Biochemist: The surface this nanobody covers is a mostly helical, largely hydrophobic patch with a few charged residues. It belongs to a Clostridium butyricum protein containing a putative MazG NTP pyrophosphohydrolase catalytic core.

The target: MGFEFKKNDLEIKIAGNVFPIDYNEDFQNRCLEFSKKTMAMAEEIGNSSNDAEAVSKTCKYCKEATNTLLGDEKASEKIFANRQEKLTDCIDVISYIFEEVERYKNTEVNKIKNFAKKHTNSNNPQNRQQKRYGKKNR

The starting nanobody: DVQLQESGGGLVQAGGSLRLSCAASGSVLRFLNLGWWRQAPGKEREFVARINVFGGINLADSVKGRFTISIDSAENTLALQMNRLKPEDTAVYYCFALADDRYWGQGTQVTVSS

Modelled complex:
């Protein structure tokens, strides 16, 4: 009953594992590291002439990126503990992480917008009276 | 496992434009490489364009400046915009995807009349 503080901003749940994430400067720095390495991988894979090697390198990168983004050096090991590591599964995990982060961000933006609407009283009948009065003085 | 379906082929006059699309079973954002290859009568299949999962793009020299490859996330399709078409662009165009395996579409005919 009453107000309770959350332990973390969000929890990302993957393959029966829970990864707590705080949306802060450390997390943003991990996303920046991911972005820089991803740009480098785009060029490296673009120059590859060996499909099997390209697949292997990309899967290895995606597992490392998963660990970085989730802030857990063993995240990919936990996620793939009981399954064959397919490239598409590795890509799906990263996509899911960003989808969850984006959902959190949108929810927080909407909370701020709804709070602002409620406390500006733009749809309050009492404020409509004040608005009419102000229009008259212009 | 992965099904690819091309569309947008047809007959067009030289200098014209055509846009090919490729729909995939599942998200087009999941493949290491998505691309287009083409095969003219009596010739071997040749590379045209690809985009990798990291956004890197490669084009064959013969189409640079004329063709653009892109992903349409809203439509879940791979696209090939072909401008300033030439008779030598006449071919069957195949959608190609690389993941753990290689996947090919059935092909769509592009015919450029002189």
């Amino acid at each position: 009953m009453g107000f309770e503080f959350k332990k973390n901003d969000l929890e990302i749940k993957i393959a029966g594992n829970v990864f707590p994430i705080d949306y802060n400067e450390d997390f943003q720095n991990r996303c920046l590291e991911f972005s820089k390495k991803t740009m480098a991988m785009a060029e490296e894979i673009g120059n590859s002439s060996n499909d099997a090697e390209a697949v292997s390198k990309t899967c290895k990168y995606c597992k490392e990126a998963t660990n970085t983004l989730l802030g857990d050096e063993k995240a990919s090991e936990k996620i793939f503990a009981n399954r064959q590591e397919k490239l598409t599964d590795c890509i799906d995990v990263i996509s899911y992480i960003f989808e969850e982060v984006e959902r959190y961000k949108n929810t927080e933006v909407n909370k701020i917008k709804n709070f602002a609407k409620k406390h500006t009283n733009s749809n309050n009948p009492q404020n409509r009276q004040q608005k009419r009065y102000g229009k008259k003085n212009r | 496992d992965v099904q690819l379906q091309e569309s947008g082929g047809g007959l067009v006059q030289a200098g014209g434009s055509l846009r090919l699309s490729c729909a995939a079973s599942g998200s087009v954002l999941r493949f290491l490489n998505l691309g287009w290859w083409r095969q003219a009568p009596g010739k071997e299949r040749e590379f045209v364009a690809r985009i990798n999962v990291f956004g890197g793009i490669n084009l064959a020299d013969s189409v640079k400046g004329r063709f653009t490859i892109s992903i349409d996330s809203a439509e879940n399709t791979l696209a090939l915009q072909m401008n300033r078409l030439k008779p030598e662009d006449t071919a069957v165009y195949y959608c190609f995807a690389l993941a753990d395996d290689r996947y090919w579409g059935q092909g769509t005919q592009v015919t450029v009349s002189s």

Structural biologist: The complexes are modelled, so every binding outcome is a prediction, not a measurement. Numbering is sequential along each chain, not by an antibody scheme. Each variant mutates the incumbent, the best nanobody so far.

Biochemist: Take tyrosine in place of CDR2's Asn58, which rests on target Gly46, and lysine in place of CDR3's Arg102, which salt-bridges target Asp51. Does this variant bind more tightly?

Structural biologist: No, just as tightly, by prediction, so the incumbent stays. Both contacts persist, lysine supplying the same positive charge.

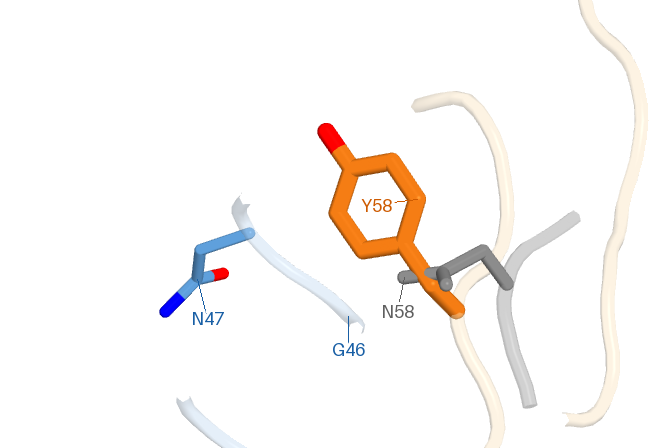
Tyrosine in place of Asn58 near target Gly46 and Asn47, with old side chain gray, new orange and target blue. Throughout, dashed lines are the polar contacts of just the one model drawn; the text follows the consensus of the predictions, so the two can differ.

Biochemist: In CDR1, Arg30 salt-bridges target Asp92, and Leu32 packs against target Ile45, Ala54, Val55, Thr58 and Leu87. Would I regret ordering glutamine and isoleucine, respectively, in their place?

Structural biologist: Probably; predicted binding gets far worse, with no reliable pose. Lost charge or isoleucine's branching could be responsible.

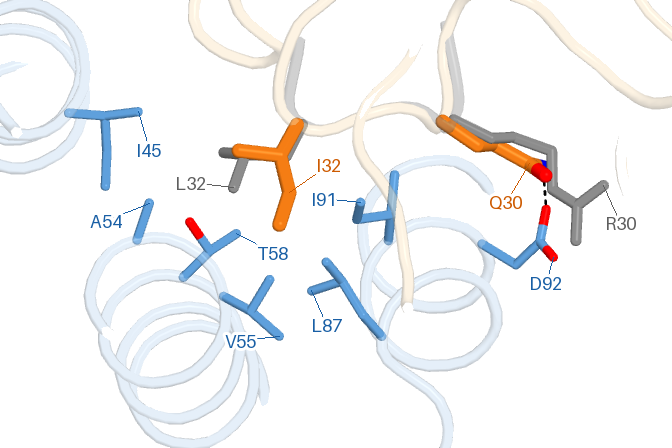
Gln30 and Ile32 with target Val55, Leu87 and Asp92.

Biochemist: Is glutamate in place of Leu29, with serine in place of Asn52, a downgrade? Leu29 grazes target Ile91; Asn52 hydrogen-bonds to target Ala42's backbone.

Structural biologist: Yes, a predicted downgrade, and the pose is uncertain. Serine may be too short for that bond, or glutamate unwelcome near a hydrophobe.

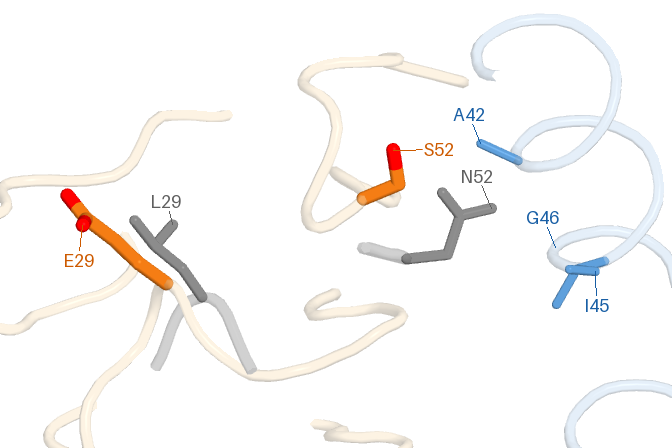
Glu29 and Ser52, with target Ala42, Ile45 and Gly46.

Biochemist: Does binding get worse or better with serine in place of CDR3's Ala99, which brushes target Val55, Leu87 and Thr88?

Structural biologist: Better, the model suggests, making this the incumbent. Serine's own contacts stay faint, but neighboring Asp100 gains hydrogen bonds to target Thr88, while binder Val53 loosens from target Ile91. The loop perhaps settles differently.

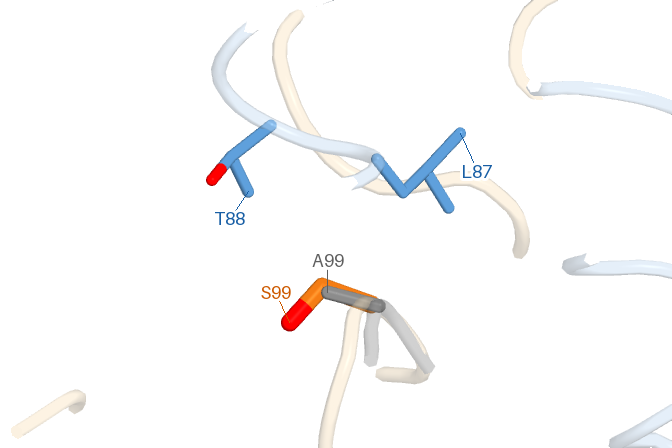
Serine in place of Ala99 beside target Leu87 and Thr88.

Biochemist: Asn33 skims target Ile45, and Val53 skims target Thr58 and Ile91. Does serine in place of Asn33, with isoleucine in place of Val53, tighten binding?

Structural biologist: Yes, it is predicted to, and both carry forward. Ser33 makes no steady contact, while Ile53 packs against target Ile91. The extra carbon plausibly helps, though neither mutation is isolated.

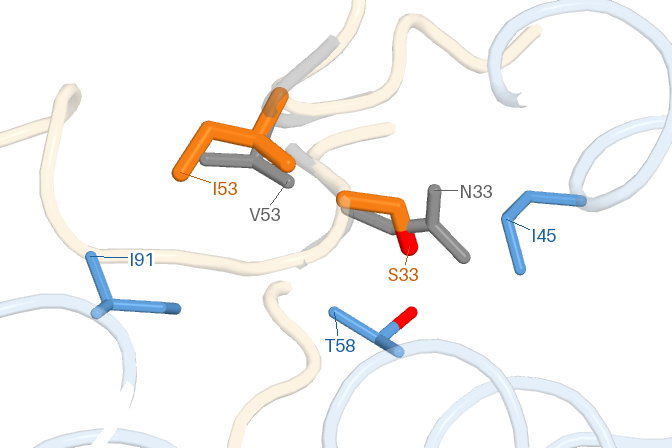
Ser33 and Ile53 with target Ile45, Thr58 and Ile91.

Biochemist: CDR2's Phe54 sits among target Thr38, Met41, Ala42, Ile45, Thr58 and Tyr61. Would I regret tyrosine in its place?

Structural biologist: Probably; modelled binding is much worse. Tyrosine keeps those neighbors and hydrogen-bonds to target Thr58, but binder Asn52 loses its backbone bond and its packing on target Ile45. Accommodating the hydroxyl seemingly costs more than it earns.

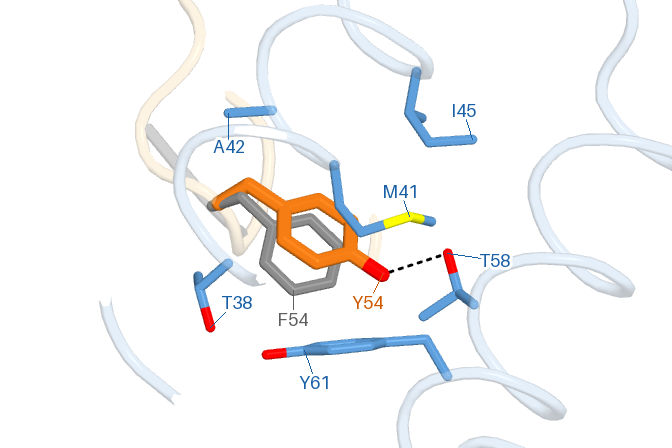
Tyrosine in place of Phe54 among target Met41, Thr58 and Tyr61.

Biochemist: Consider methionine in place of Ser99, lightly touching target Val55, Leu87 and Thr88, and asparagine in place of Arg102, the partner of target Asp51. A downgrade?

Structural biologist: Yes, a large predicted one, without a trustworthy pose. Methionine may crowd the loop, and asparagine cannot form a salt bridge.

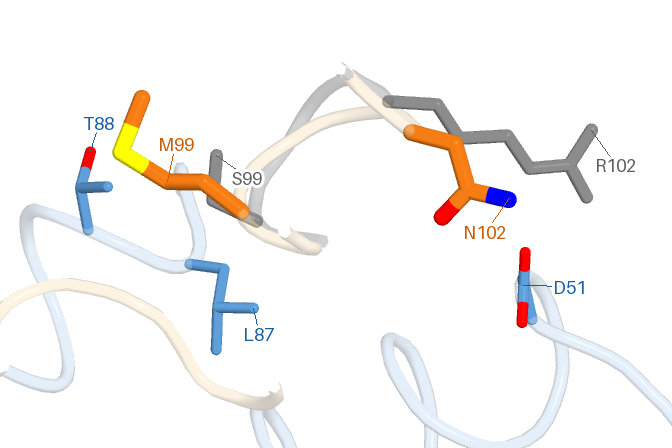
Met99 and Asn102 laid onto the earlier pose, near target Asp51, Leu87 and Thr88.

Biochemist: Worse or better with alanine in place of Leu32, now against target Ala54, Val55, Thr58 and Leu87?

Structural biologist: Better, by prediction; it becomes the incumbent. Alanine packs only against target Thr58, while binder Phe54 trades that residue for target Phe34. Removing bulk may let the aromatic ring seat better.

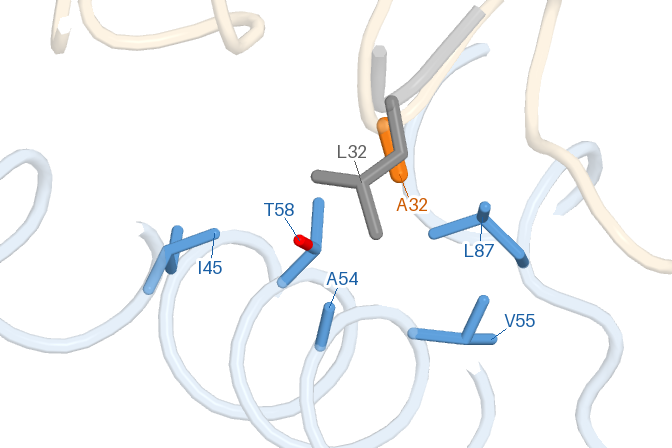
Alanine in place of Leu32 near target Val55, Thr58 and Leu87.

Biochemist: Does histidine in place of Phe54, whose pocket now includes target Phe34, bind more tightly?

Structural biologist: No, far less tightly in the prediction, and no convincing pose emerges. A smaller, polar ring probably suits this greasy pocket poorly.

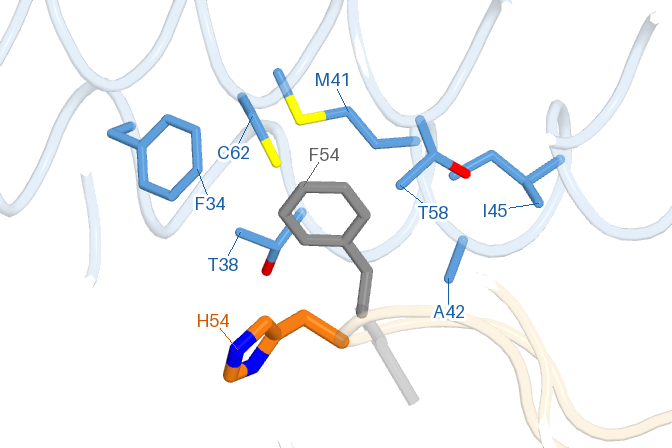
His54 laid onto the earlier pose, among target Phe34, Met41 and Ile45.

Biochemist: Would I regret leucine in place of Ile53, which packs against target Ile91, plus glycine in place of Ser99, still grazing target Val55, Leu87 and Thr88?

Structural biologist: No, predicted binding improves, and both join the incumbent. Leu53 reaches target Thr58 as well as Ile91, and Gly99 stays peripheral. Binder Ala32 picks up target Val55, and Asp100 shifts its packing from target Leu87 to Thr88. Leucine's shape, glycine's flexibility or both could contribute.

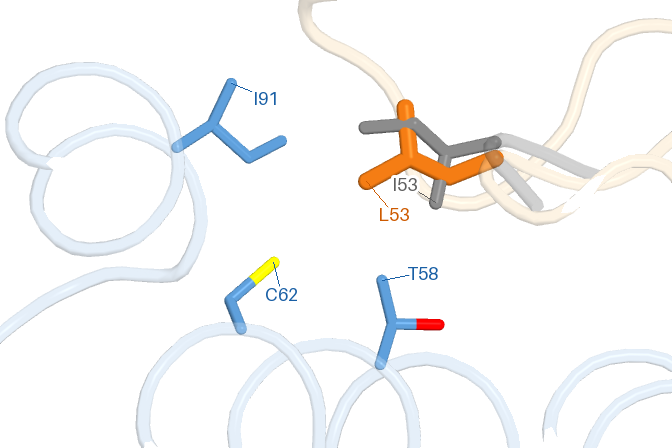
Leucine in place of Ile53 near target Thr58, Cys62 and Ile91.

Biochemist: Leu29 and Phe31 both brush target Ile91, and Phe31 also Leu87. Is tyrosine in place of Leu29, with leucine in place of Phe31, a downgrade?

Structural biologist: Yes, a computed downgrade. Their contacts stay marginal and explain little, though binder Asp100 loses its bond to target Thr88's backbone.

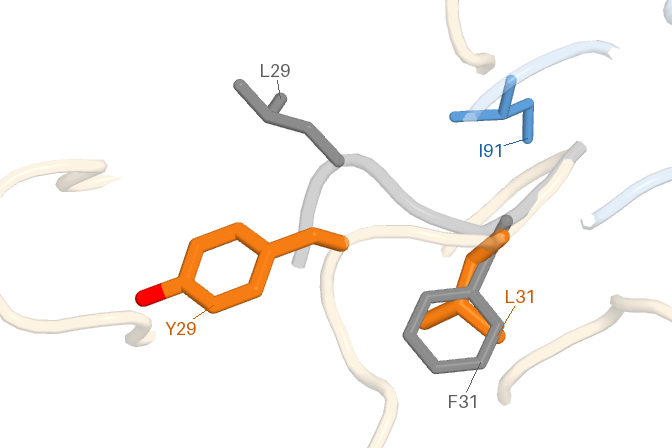
Tyr29 and Leu31 near target Ile91.

Biochemist: Worse or better with leucine in place of Ala32, against target Val55 and Thr58, plus serine in place of Asn52, which holds target Ala42 and Ile45?

Structural biologist: Much worse, the prediction says, with no dependable pose. This reverses a favorable mutation and repeats serine at 52, so both are suspect.

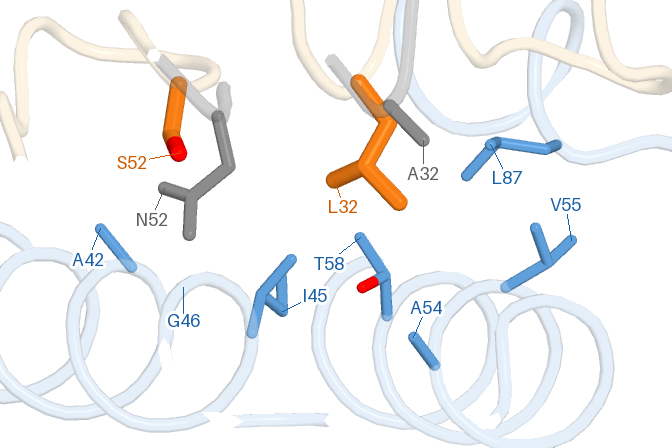
Leu32 and Ser52 with target Ala42, Ile45, Val55 and Thr58.

Biochemist: Does methionine in place of Phe54, in the pocket between target Phe34 and Tyr61, tighten binding?

Structural biologist: No, predicted binding is far weaker. Methionine keeps target Thr38, Ala42 and Tyr61 but misses Phe34, Met41 and Ile45. Hydrophobicity apparently isn't enough without the ring's shape.

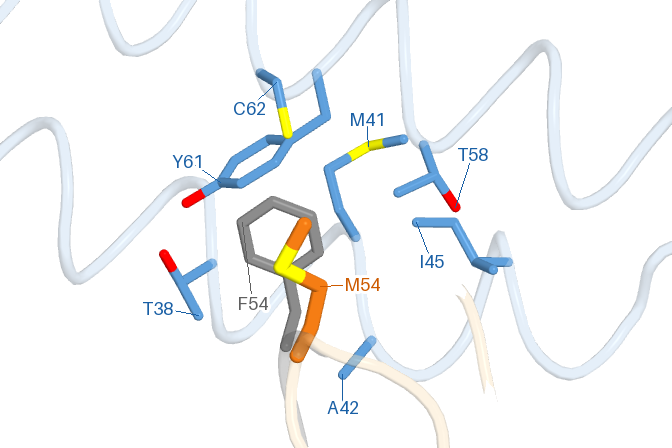
Methionine in place of Phe54 among target Thr38, Ala42 and Tyr61.

Biochemist: Would I regret alanine in place of that same Phe54, with methionine in place of Leu53, which lies against target Thr58 and Ile91?

Structural biologist: Probably; expected binding falls sharply, and the pose shifts. Met53 meets target Phe34, Cys62, Ile91 and Ile94, Ala54 meets target Phe34, Ser35 and Thr38, and binder Ala32 loses its packing. The ring likely anchors the original orientation.

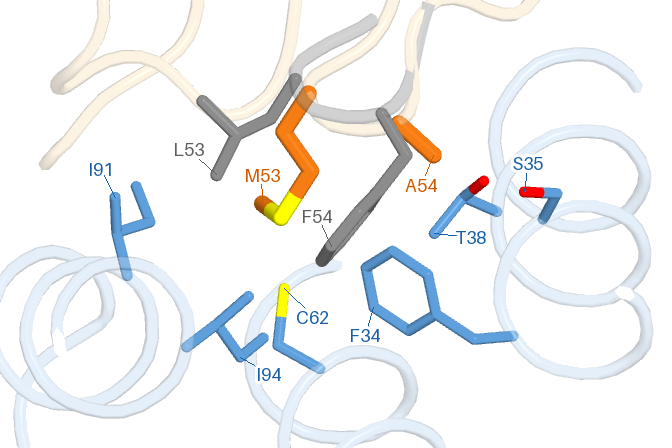
Met53 and Ala54 near target Phe34, Thr38 and Ile91, with the old binder laid onto the new pose.

Biochemist: Is histidine in place of Arg102, salt-bridged to target Asp51, a downgrade?

Structural biologist: No, essentially a lateral move in the prediction, so arginine stays. Histidine hydrogen-bonds to Asp51, suggesting that a full charge is dispensable.

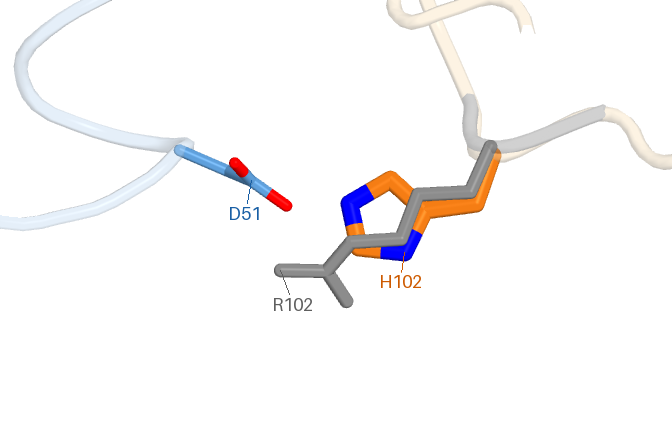
Histidine in place of Arg102 beside target Asp51.

Biochemist: Worse or better with methionine in place of CDR3's Leu98, which packs against target Asp51 and Val55?

Structural biologist: Far worse, by prediction. Methionine keeps both contacts, but binder Leu53 loses target Thr58, Phe54 loses target Phe34, and Asp100 loses target Thr88's backbone. Leucine's branched shape may position the wider interface.

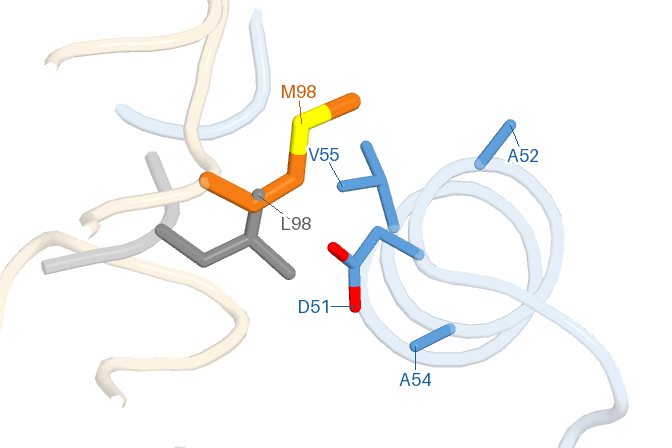
Methionine in place of Leu98 near target Asp51 and Val55.

Biochemist: Does arginine in place of Ser33, which has no steady contact, plus lysine in place of Arg102, paired with target Asp51, bind more tightly?

Structural biologist: No, less tightly, as modelled. Both salt-bridge Asp51, and Arg33 also touches target Ala54 and bonds to the backbones of target Ile45 and Ser48. Yet binder Phe54 loses target Phe34. Since lysine seemed harmless earlier, I suspect Arg33 disturbs the fit.

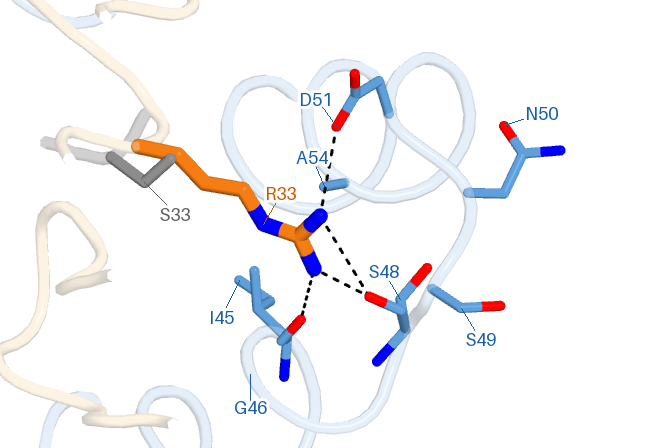
Arginine in place of Ser33 near target Ile45, Ser48 and Asp51.

Biochemist: Which design is best overall?

Structural biologist: The incumbent carrying Ala32, Ser33, Leu53 and Gly99, with a confidently modelled interface and far better predicted binding than the start.

Its sequence: DVQLQESGGGLVQAGGSLRLSCAASGSVLRFASLGWWRQAPGKEREFVARINLFGGINLADSVKGRFTISIDSAENTLALQMNRLKPEDTAVYYCFALGDDRYWGQGTQVTVSS

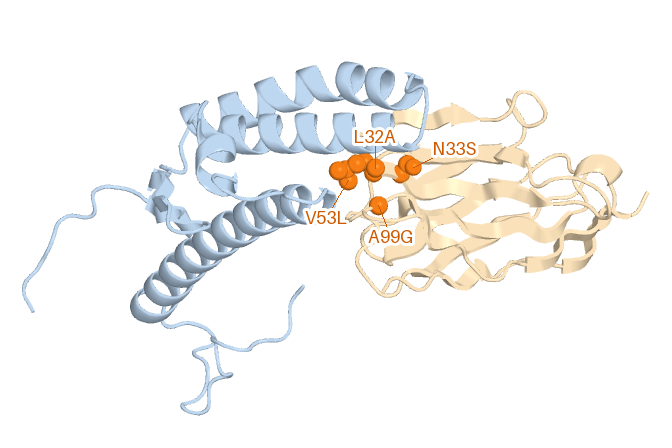
The final complex, target pale blue and binder pale orange, with side chains differing from the start as orange spheres.

Biochemist: What does this target want from a binder?

Structural biologist: The predictions favor phenylalanine at 54, filling the target's hydrophobic pocket, and leucines at 53 and 98 against target Ile91 and Val55. They favor small residues at 32 and 99, and perhaps 33. Around that core, the best design keeps Asn52 and Asp100 bonded to the target backbone and Arg30 paired with target Asp92, though none is tested alone. Position 102 tolerates arginine, lysine or histidine facing target Asp51. The predictions argue against polar or non-aromatic replacements at 54, methionine at 98, and extra polar contacts that come at the expense of the existing fit.